Designing an antibody Fv against an apricot PB1 domain-containing protein

The starting design is an antibody Fv that sits across an acidic, partly greasy face of a PB1 domain-containing protein from Prunus armeniaca. Nothing here has been measured: every structure and every change in binding is computed. Residues are numbered sequentially along each chain, not by an antibody scheme.

Target: MCGFRPAGDEAGFSIQMYHNGEIRGNYYVNGSVDWFDYCDKDRMSMTEIDAMVKELGHEGFINYWYNIPGDSFDDGLVKLSEDTDVLDMLVFVPDTRVINIFLEHVLACSQE

Starting design: VH: EVKLVESGGDLVKPGGSLKLSCAASGFTFSDAYMSWVRQTPDKRLEWVATILARSGSTYYPDSVKGRFTISRDNAKNTLYLQIDSLKSEDTAIYFCARVSPTMTFKYWGQGTSVTVSS VL: DIVMTQSPATLSVTPGDRVSLSCRASQTIGDKLHWYQQKSHESPRLLIKFASTLMSGIPSRFSGSGSGSDFTLSINSVEPEDVGVYYCQNARPLSITFGGGTKLEIK

The predicted pose of the binder on its target:
């Protein structure tokens, strides 16, 4: 379990991870959010994000998306699939201490 | 309506300095990432500066780093570009632009003309 | 820096023609590419974001394709108002670069 340290932890950034829902227009609906504190921008990669997703109990084919809090999905939702996407995302950490990640659970065509 | 109006372009000598301004309206300026993009006489577009909304962090390409300074005054809804040690290759139309976190430039001003001539 | 190379430099066409404008990145950039149109005496106008997503209010004759390092803007039936210069933009944060442009003109 990713640990949360209460008040006074200003050393890094946090991820709010939205999961078990779906992206509909400008909203993530029918899901829940869990957050991960103590993220070190100098050590963040897809491996760390995958580990967070596994900690929440999710497996299978999942697309990841991120945005900066306050941005609409139209202009601010970005797919996160490789380490260069993570580096690009981290450019915005000085402007926000929080980044939103949205899990898109992909159904195989035979699952419908 | 989003509106961006640049001013301060002029004819200047090499080695001189110039400060450009951009008056912004129609959006919450303090939440917006802002950039300067210039268009040289051969019609090439060149990004020259970005300032983030909250942190005020600034970023420049190597070609202008050390000579250009982007700044903002959120109380006046105004973006600035200070250009020092002007060179002939700085001759361009300078656009103020609102930039999204996805690096889209959806809103542009009309530009202000800077000419550097000996 | 990621160099964006556009070709051809100039494209002379007849109204109704289908045209394709090429943009090549010197490094892979995934789908992080935007297209702009600039008409004479105007500021640039965003046409397409993320290689293929058409912006609201842009005519459906415009489309974009490609990923990685090779990208194409297509106009399936050119109209006289499409005259202008088209720019591709590498959209990776804080390493922003533009292509040299393709000028579209009517014969």

Heavy-chain CDR-H2 gathers around the target's Asp95, which takes hydrogen bonds from Ala53, Arg54 and Ser55 and a salt bridge from Arg54. Heavy-chain Tyr33, Pro101 and Met103 lie against the target's Phe92, while light-chain Pro93 and Leu94 cover neighbouring Val91. Light-chain Lys32 pairs with the target's Asp85 and Asp88, and Arg92 also pairs with Asp88. Each variant is made from, and compared with, the best design so far, called the incumbent.

What happens with heavy-chain S55Y and light-chain R92Y?

Prediction: The variant is predicted to bind far worse. No reliable pose emerges, so its contacts are unknown. Ser55 hydrogen-bonds to the target's Asp95, and Arg92 offers Asp88 a positive charge. Bulky, neutral tyrosines may suit neither site, though the two effects cannot be separated.

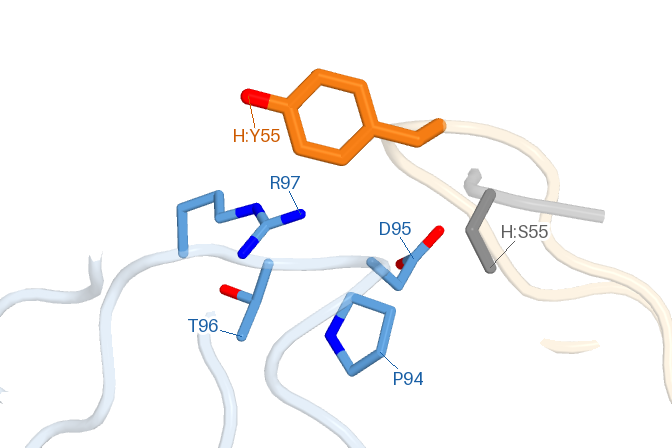
Heavy-chain S55Y near target Pro94 and Asp95, with the old side chain gray, the new one orange and target residues blue. The close-ups each come from a single predicted structure, whose polar contacts are dashed; a bond that most other predictions lack is treated as absent in the text.

How does the design respond to heavy-chain P101N with light-chain F50Y and P93K?

Prediction: Modelled binding is far worse, with no dependable placement on the target. In the incumbent, Pro101 rests on the target's Ile68, Asp71 and Phe92, Pro93 on Asp88, Val91 and Phe92, and Phe50 grazes Leu77 and Val78. Swapping both prolines for polar residues plausibly loosens the CDR3 loops and uncovers a hydrophobic patch.

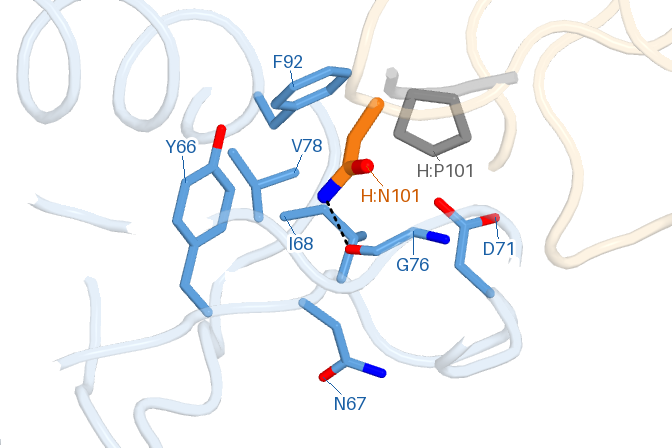
Heavy-chain P101N near target Ile68, Asp71 and Phe92.

What about heavy-chain Y59G and S100N?

Prediction: Binding is expected to stay about the same, and the incumbent remains. Glycine gives up Tyr59's faint touch on the target's Val91. Asn100 packs against Asp75, which serine only brushed, and light-chain Phe50 settles on Val78. These changes may be minor or may cancel.

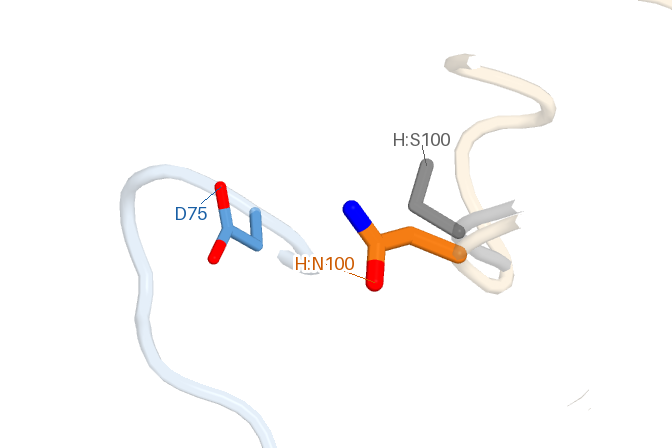
Heavy-chain S100N beside target Asp75.

What follows from heavy-chain L52N with light-chain F50S?

Prediction: This pair is predicted to bind far worse, and no trustworthy pose is found. Leu52 in CDR-H2 lies against the target's Asp95, and Phe50 in CDR-L2 skims Leu77 and Val78. Both replacements trade hydrophobic bulk for a smaller polar group, perhaps leaving the interface poorly filled.

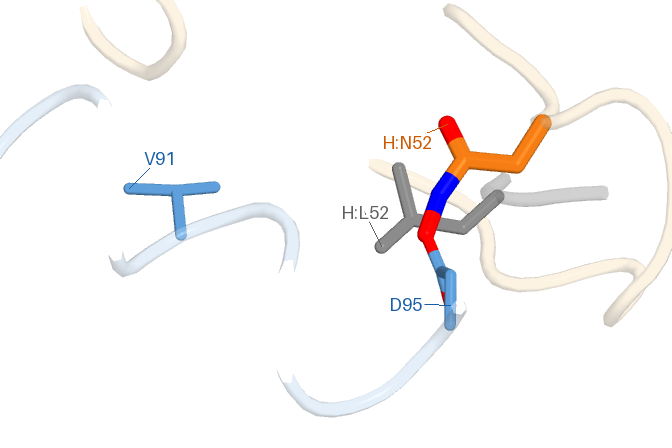
Heavy-chain L52N near target Val91 and Asp95.

How do heavy-chain T28D and P101H fare with light-chain R92K?

Prediction: The variant is predicted to bind better and becomes the incumbent. His101 in CDR-H3 keeps proline's packing partners, reaches the target's Asn67, and hydrogen-bonds to Asp71 and the Gly76 backbone. Unlike proline, histidine can donate hydrogen bonds from both backbone and ring, which suits a site that is part acidic and part greasy.

Lys92 preserves the salt bridge to the target's Asp88, while light-chain Lys32 leaves Asp88 and reaches Val78 and the Lys79 backbone. Position 28 makes no lasting target contact before or after. Histidine is a plausible source of the gain, but it is not tested alone.

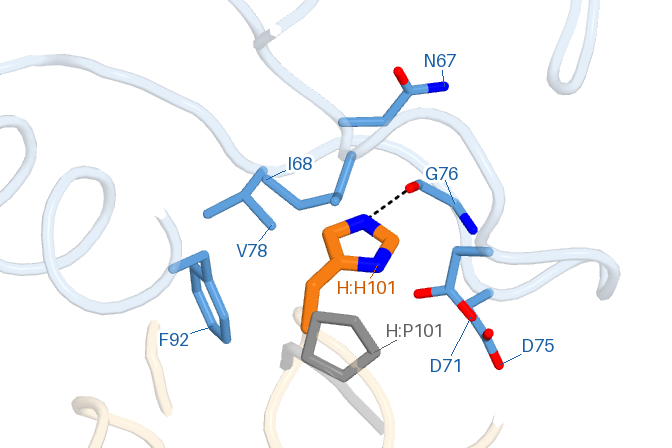
Heavy-chain P101H among target Asn67, Ile68, Asp71, Gly76 and Phe92.

What comes of heavy-chain L52K, S100K and H101V?

Prediction: Computed binding is worse. Lys100 gains a salt bridge to the target's Asp71 and hydrogen bonds to Ser72 and the Asp74 backbone, and Lys52 bonds to the Asp95 backbone. However, Val101 lacks histidine's side-chain bond to Asp71, and heavy-chain Ala53 and Arg54 lose their backbone bonds to Asp95, which Ser57 and Tyr59 now engage. The new polar contacts apparently do not repay those displaced.

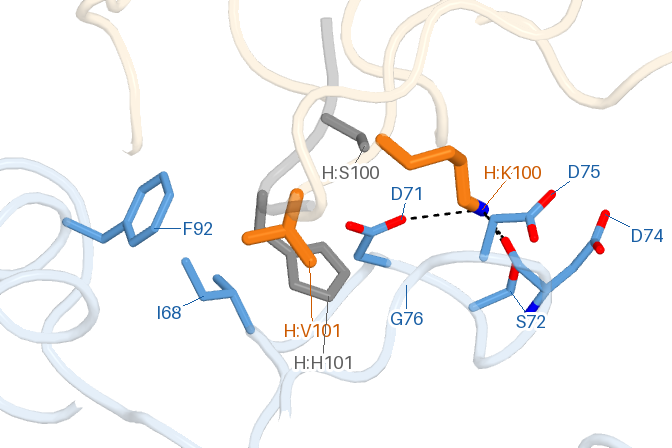
Heavy-chain H101V and S100K near target Asp71, Ser72, Asp74, Asp75 and Phe92.

And heavy-chain A53G and H101P with light-chain K92R?

Prediction: The variant is expected to bind worse. Pro101 still packs on the target's Asp71 and Phe92 but loses histidine's hydrogen bonds and its reach to Asn67 and Ile68. Gly53 only brushes Asp95, where alanine made a backbone bond, although heavy-chain Tyr33 picks up a bond there. Arg92 keeps the Asp88 salt bridge, so the heavy-chain losses seem the likelier cause.

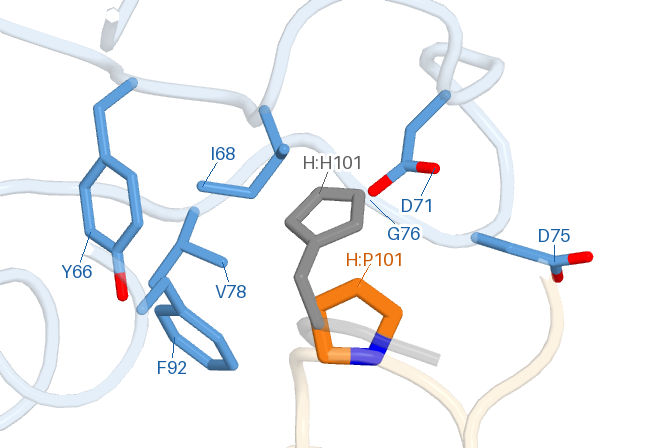
Heavy-chain H101P near target Ile68, Asp71, Gly76 and Phe92.

What is the effect of heavy-chain H101S with light-chain P93G?

Prediction: Far worse binding is predicted, without a credible pose. Both outgoing rings pack against the target's Phe92. Serine is probably too short to span histidine's site, and glycine removes both proline's packing surface and its restraint on CDR-L3.

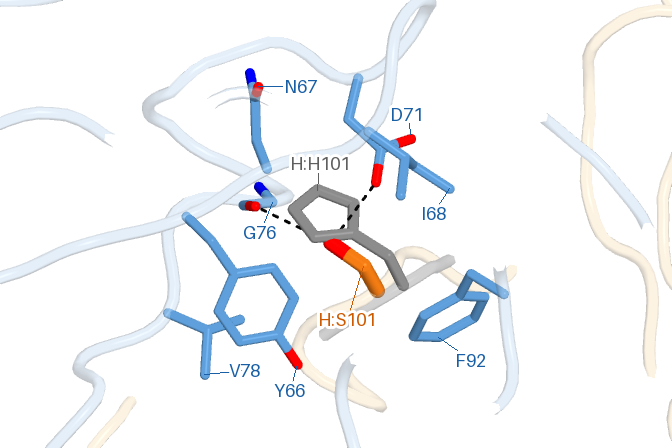
Heavy-chain H101S near target Ile68, Asp71 and Phe92.

What do heavy-chain Y33L and light-chain K92R do together?

Prediction: Modelled binding is better, and this variant takes over as incumbent. Leu33 in CDR-H1 packs on the target's Phe92 as tyrosine did, so an aromatic ring seems unnecessary. Arg92 holds Asp88, and light-chain Lys32 regains its own bridge to that residue. Heavy-chain Thr102 engages Gly76 and the Asp75 backbone, while His101 lets go of Asn67 and Gly76. Since K92R also appears in the variant with A53G and H101P, arginine alone does not guarantee a predicted gain.

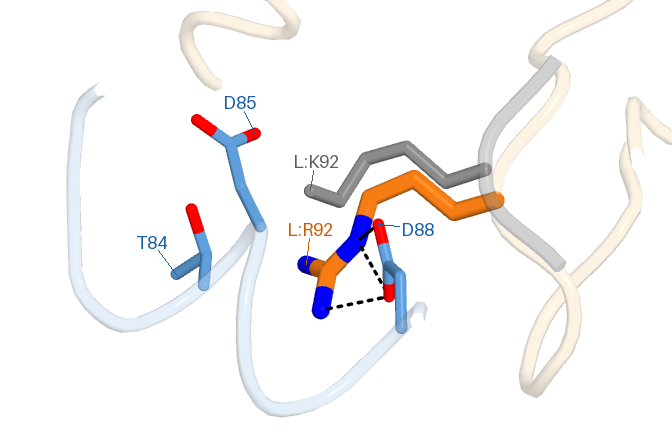
Light-chain K92R near target Thr84, Asp85 and Asp88.

How does the Fv take light-chain F50G and R92N?

Prediction: It is predicted to bind far worse and finds no convincing pose. Asparagine cannot replace Arg92's salt bridge to the target's Asp88, and glycine removes the ring beside Leu77 and Val78. As with tyrosine earlier, a neutral residue at 92 accompanies a large predicted loss, though again alongside another replacement.

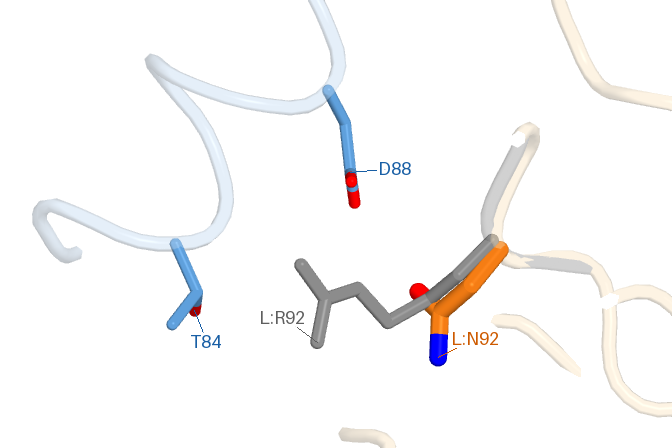
Light-chain R92N near target Thr84 and Asp88.

What results from heavy-chain S55G and T102P?

Prediction: Expected binding is far worse, and the pose is unresolved. Ser55 packs on the target's Pro94 and hydrogen-bonds to Asp95, while Thr102 lies on Gly76 and bonds to the Asp75 backbone. Both hydroxyls disappear, and proline, which also lacks a backbone NH, may distort CDR-H3.

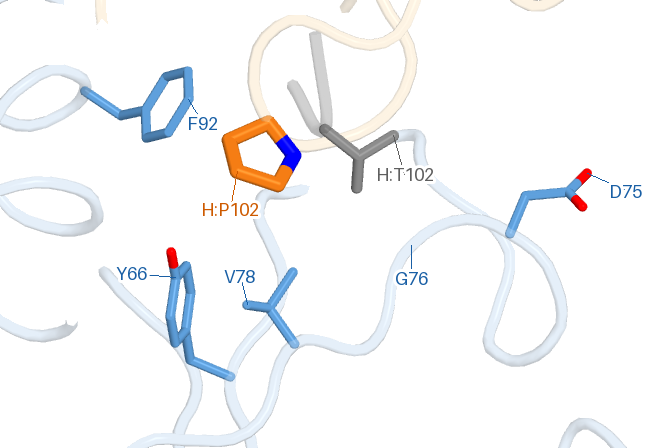
Heavy-chain T102P near target Asp75, Gly76 and Val78.

What if light-chain CDR-L3 carries P93L and L94I?

Prediction: These replacements are predicted to bind far worse. Leu93 still meets the target's Val91 and Phe92 but no longer Asp88, Ile94 loses leucine's hold on Val91, and light-chain Lys32 drops its Asp88 bridge. New contacts elsewhere, including a salt bridge from heavy-chain Lys106 to Asp75, do not compensate. The loop seems to need a particular shape as well as hydrophobicity.

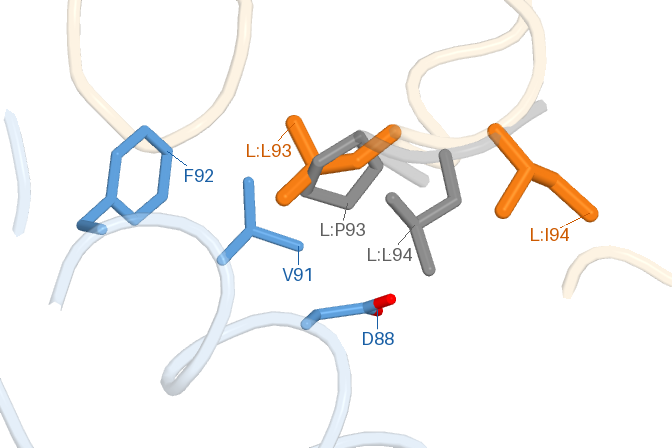
Light-chain P93L and L94I near target Asp88, Val91 and Phe92.

Where do heavy-chain L52Q and S55L with light-chain R92K lead?

Prediction: The outcome is far worse computed binding. The pose shifts, and although Gln52 and Leu55 both touch the target's Asp95, the hydrogen bonds from positions 53 and 55 vanish. Lys92 keeps its Asp88 bridge, but light-chain Lys32 loses its own. Leucine has no hydroxyl to offer a carboxylate, which may help unseat CDR-H2.

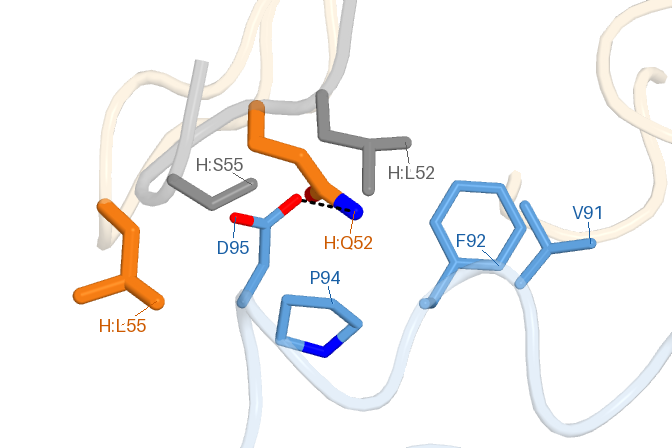
Heavy-chain L52Q and S55L near target Val91, Phe92, Pro94 and Asp95.

How do heavy-chain H101Y and light-chain F50W compare with the incumbent?

Prediction: They are expected to bind worse. Tyr101 keeps the packing on the target's Ile68, Asp71 and Phe92 but not the hydrogen bond to Asp71. Trp50 packs on Val78, which phenylalanine only skimmed, yet heavy-chain Thr102 loses Asp75 and Gly76, and light-chain Lys49 loses its bond to the Asp74 backbone. The larger rings may hold this target segment away.

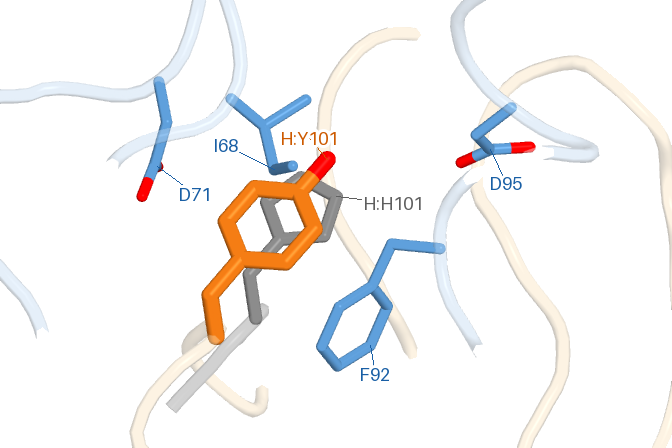
Heavy-chain H101Y near target Ile68, Asp71 and Phe92.

What happens when heavy-chain S55G joins light-chain K32R and R92K?

Prediction: Binding is predicted to be far worse. The light-chain replacements preserve the salt bridges to the target's Asp85 and Asp88. Gly55, however, makes no lasting contact, and heavy-chain Arg54 loses its backbone bond to Asp95. This points toward the missing serine, as do the other variants at 55, though none isolates it.

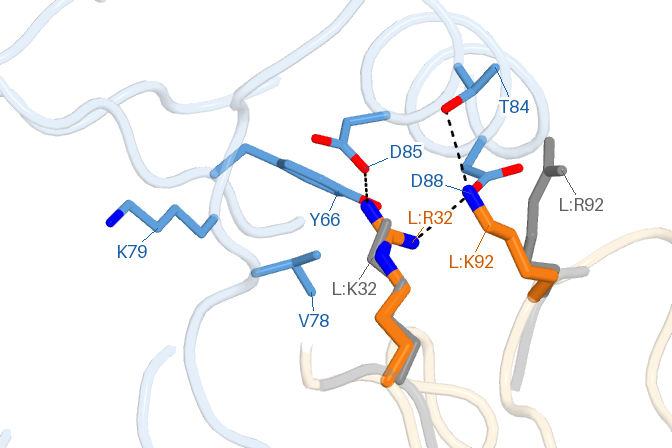
Light-chain K32R and R92K near target Asp85 and Asp88.

What about heavy-chain L52I with light-chain L94V?

Prediction: Modelled binding comes out far worse. Ile52 still packs on the target's Asp95 and Val94 on Val91, but heavy-chain Ala53 loses its Asp95 bond and Ser55 leaves Pro94. Side chains that branch close to the backbone may disturb these loops, though the contacts only partly explain so large a drop.

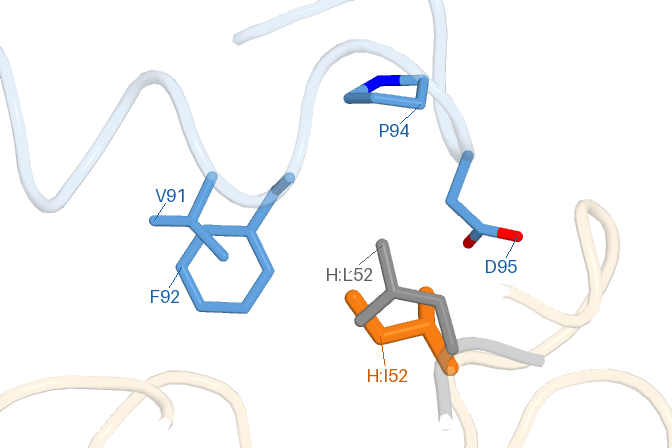
Heavy-chain L52I near target Val91, Phe92, Pro94 and Asp95.

How do heavy-chain R54K and M103I fare?

Prediction: The pair is predicted to bind better and becomes the incumbent. Lys54 keeps the positive charge and the backbone bond to the target's Asp95. Ile103 only grazes Phe92, where methionine packed, and light-chain Pro93 also loses Phe92. The contacts do not explain the gain.

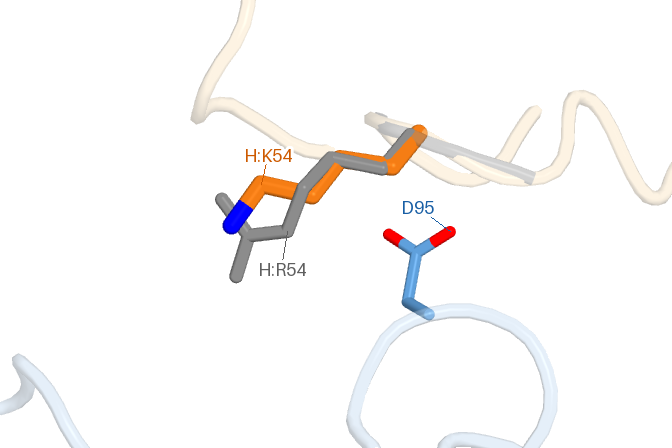
Heavy-chain R54K beside target Asp95.

This last variant is the best overall and is predicted to bind far better than the start, with moderate confidence in its modelled interface. It carries heavy-chain T28D, Y33L, R54K, P101H and M103I, and its light chain is back to the starting sequence.

Final design: VH: EVKLVESGGDLVKPGGSLKLSCAASGFDFSDALMSWVRQTPDKRLEWVATILAKSGSTYYPDSVKGRFTISRDNAKNTLYLQIDSLKSEDTAIYFCARVSHTITFKYWGQGTSVTVSS VL: DIVMTQSPATLSVTPGDRVSLSCRASQTIGDKLHWYQQKSHESPRLLIKFASTLMSGIPSRFSGSGSGSDFTLSINSVEPEDVGVYYCQNARPLSITFGGGTKLEIK

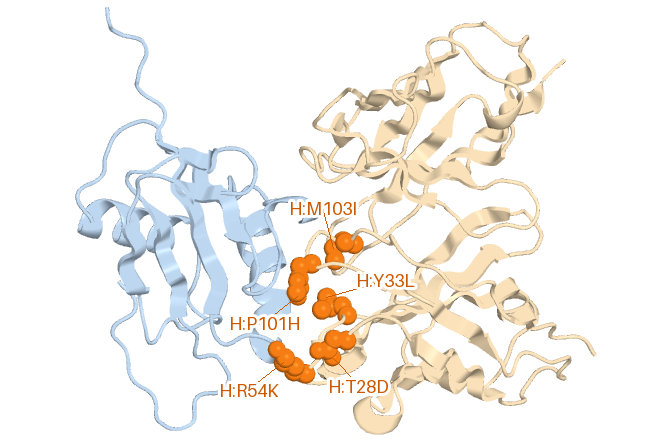
The whole final complex, with the target pale blue, the binder pale orange and side chains that differ from the start as orange spheres.

What does this target want from a binder? Because replacements always come in groups, the preferences are inferred. At the target's Asp95, the predictions favor an intact CDR-H2: heavy-chain Leu52 for packing, backbone bonds from Ala53 and a basic residue at 54, and the small hydroxyl of Ser55. At Ile68, Asp71 and Phe92, they favor heavy-chain His101, which both packs and hydrogen-bonds, with hydrophobic Leu33 also on Phe92 and Thr102 against Gly76 and Val78.

On the light chain, the predictions favor positive charges at 32 and 92 facing the target's Asp85 and Asp88, Pro93 and Leu94 over Val91, Phe50 beside Val78, and Lys49 bonding to the backbone of Asp74 and Asp75. They disfavor neutral residues at light-chain 92, glycine or bulky residues at heavy-chain 55, and reshaping heavy-chain 52 or light-chain 93 and 94, even with similar hydrophobic side chains.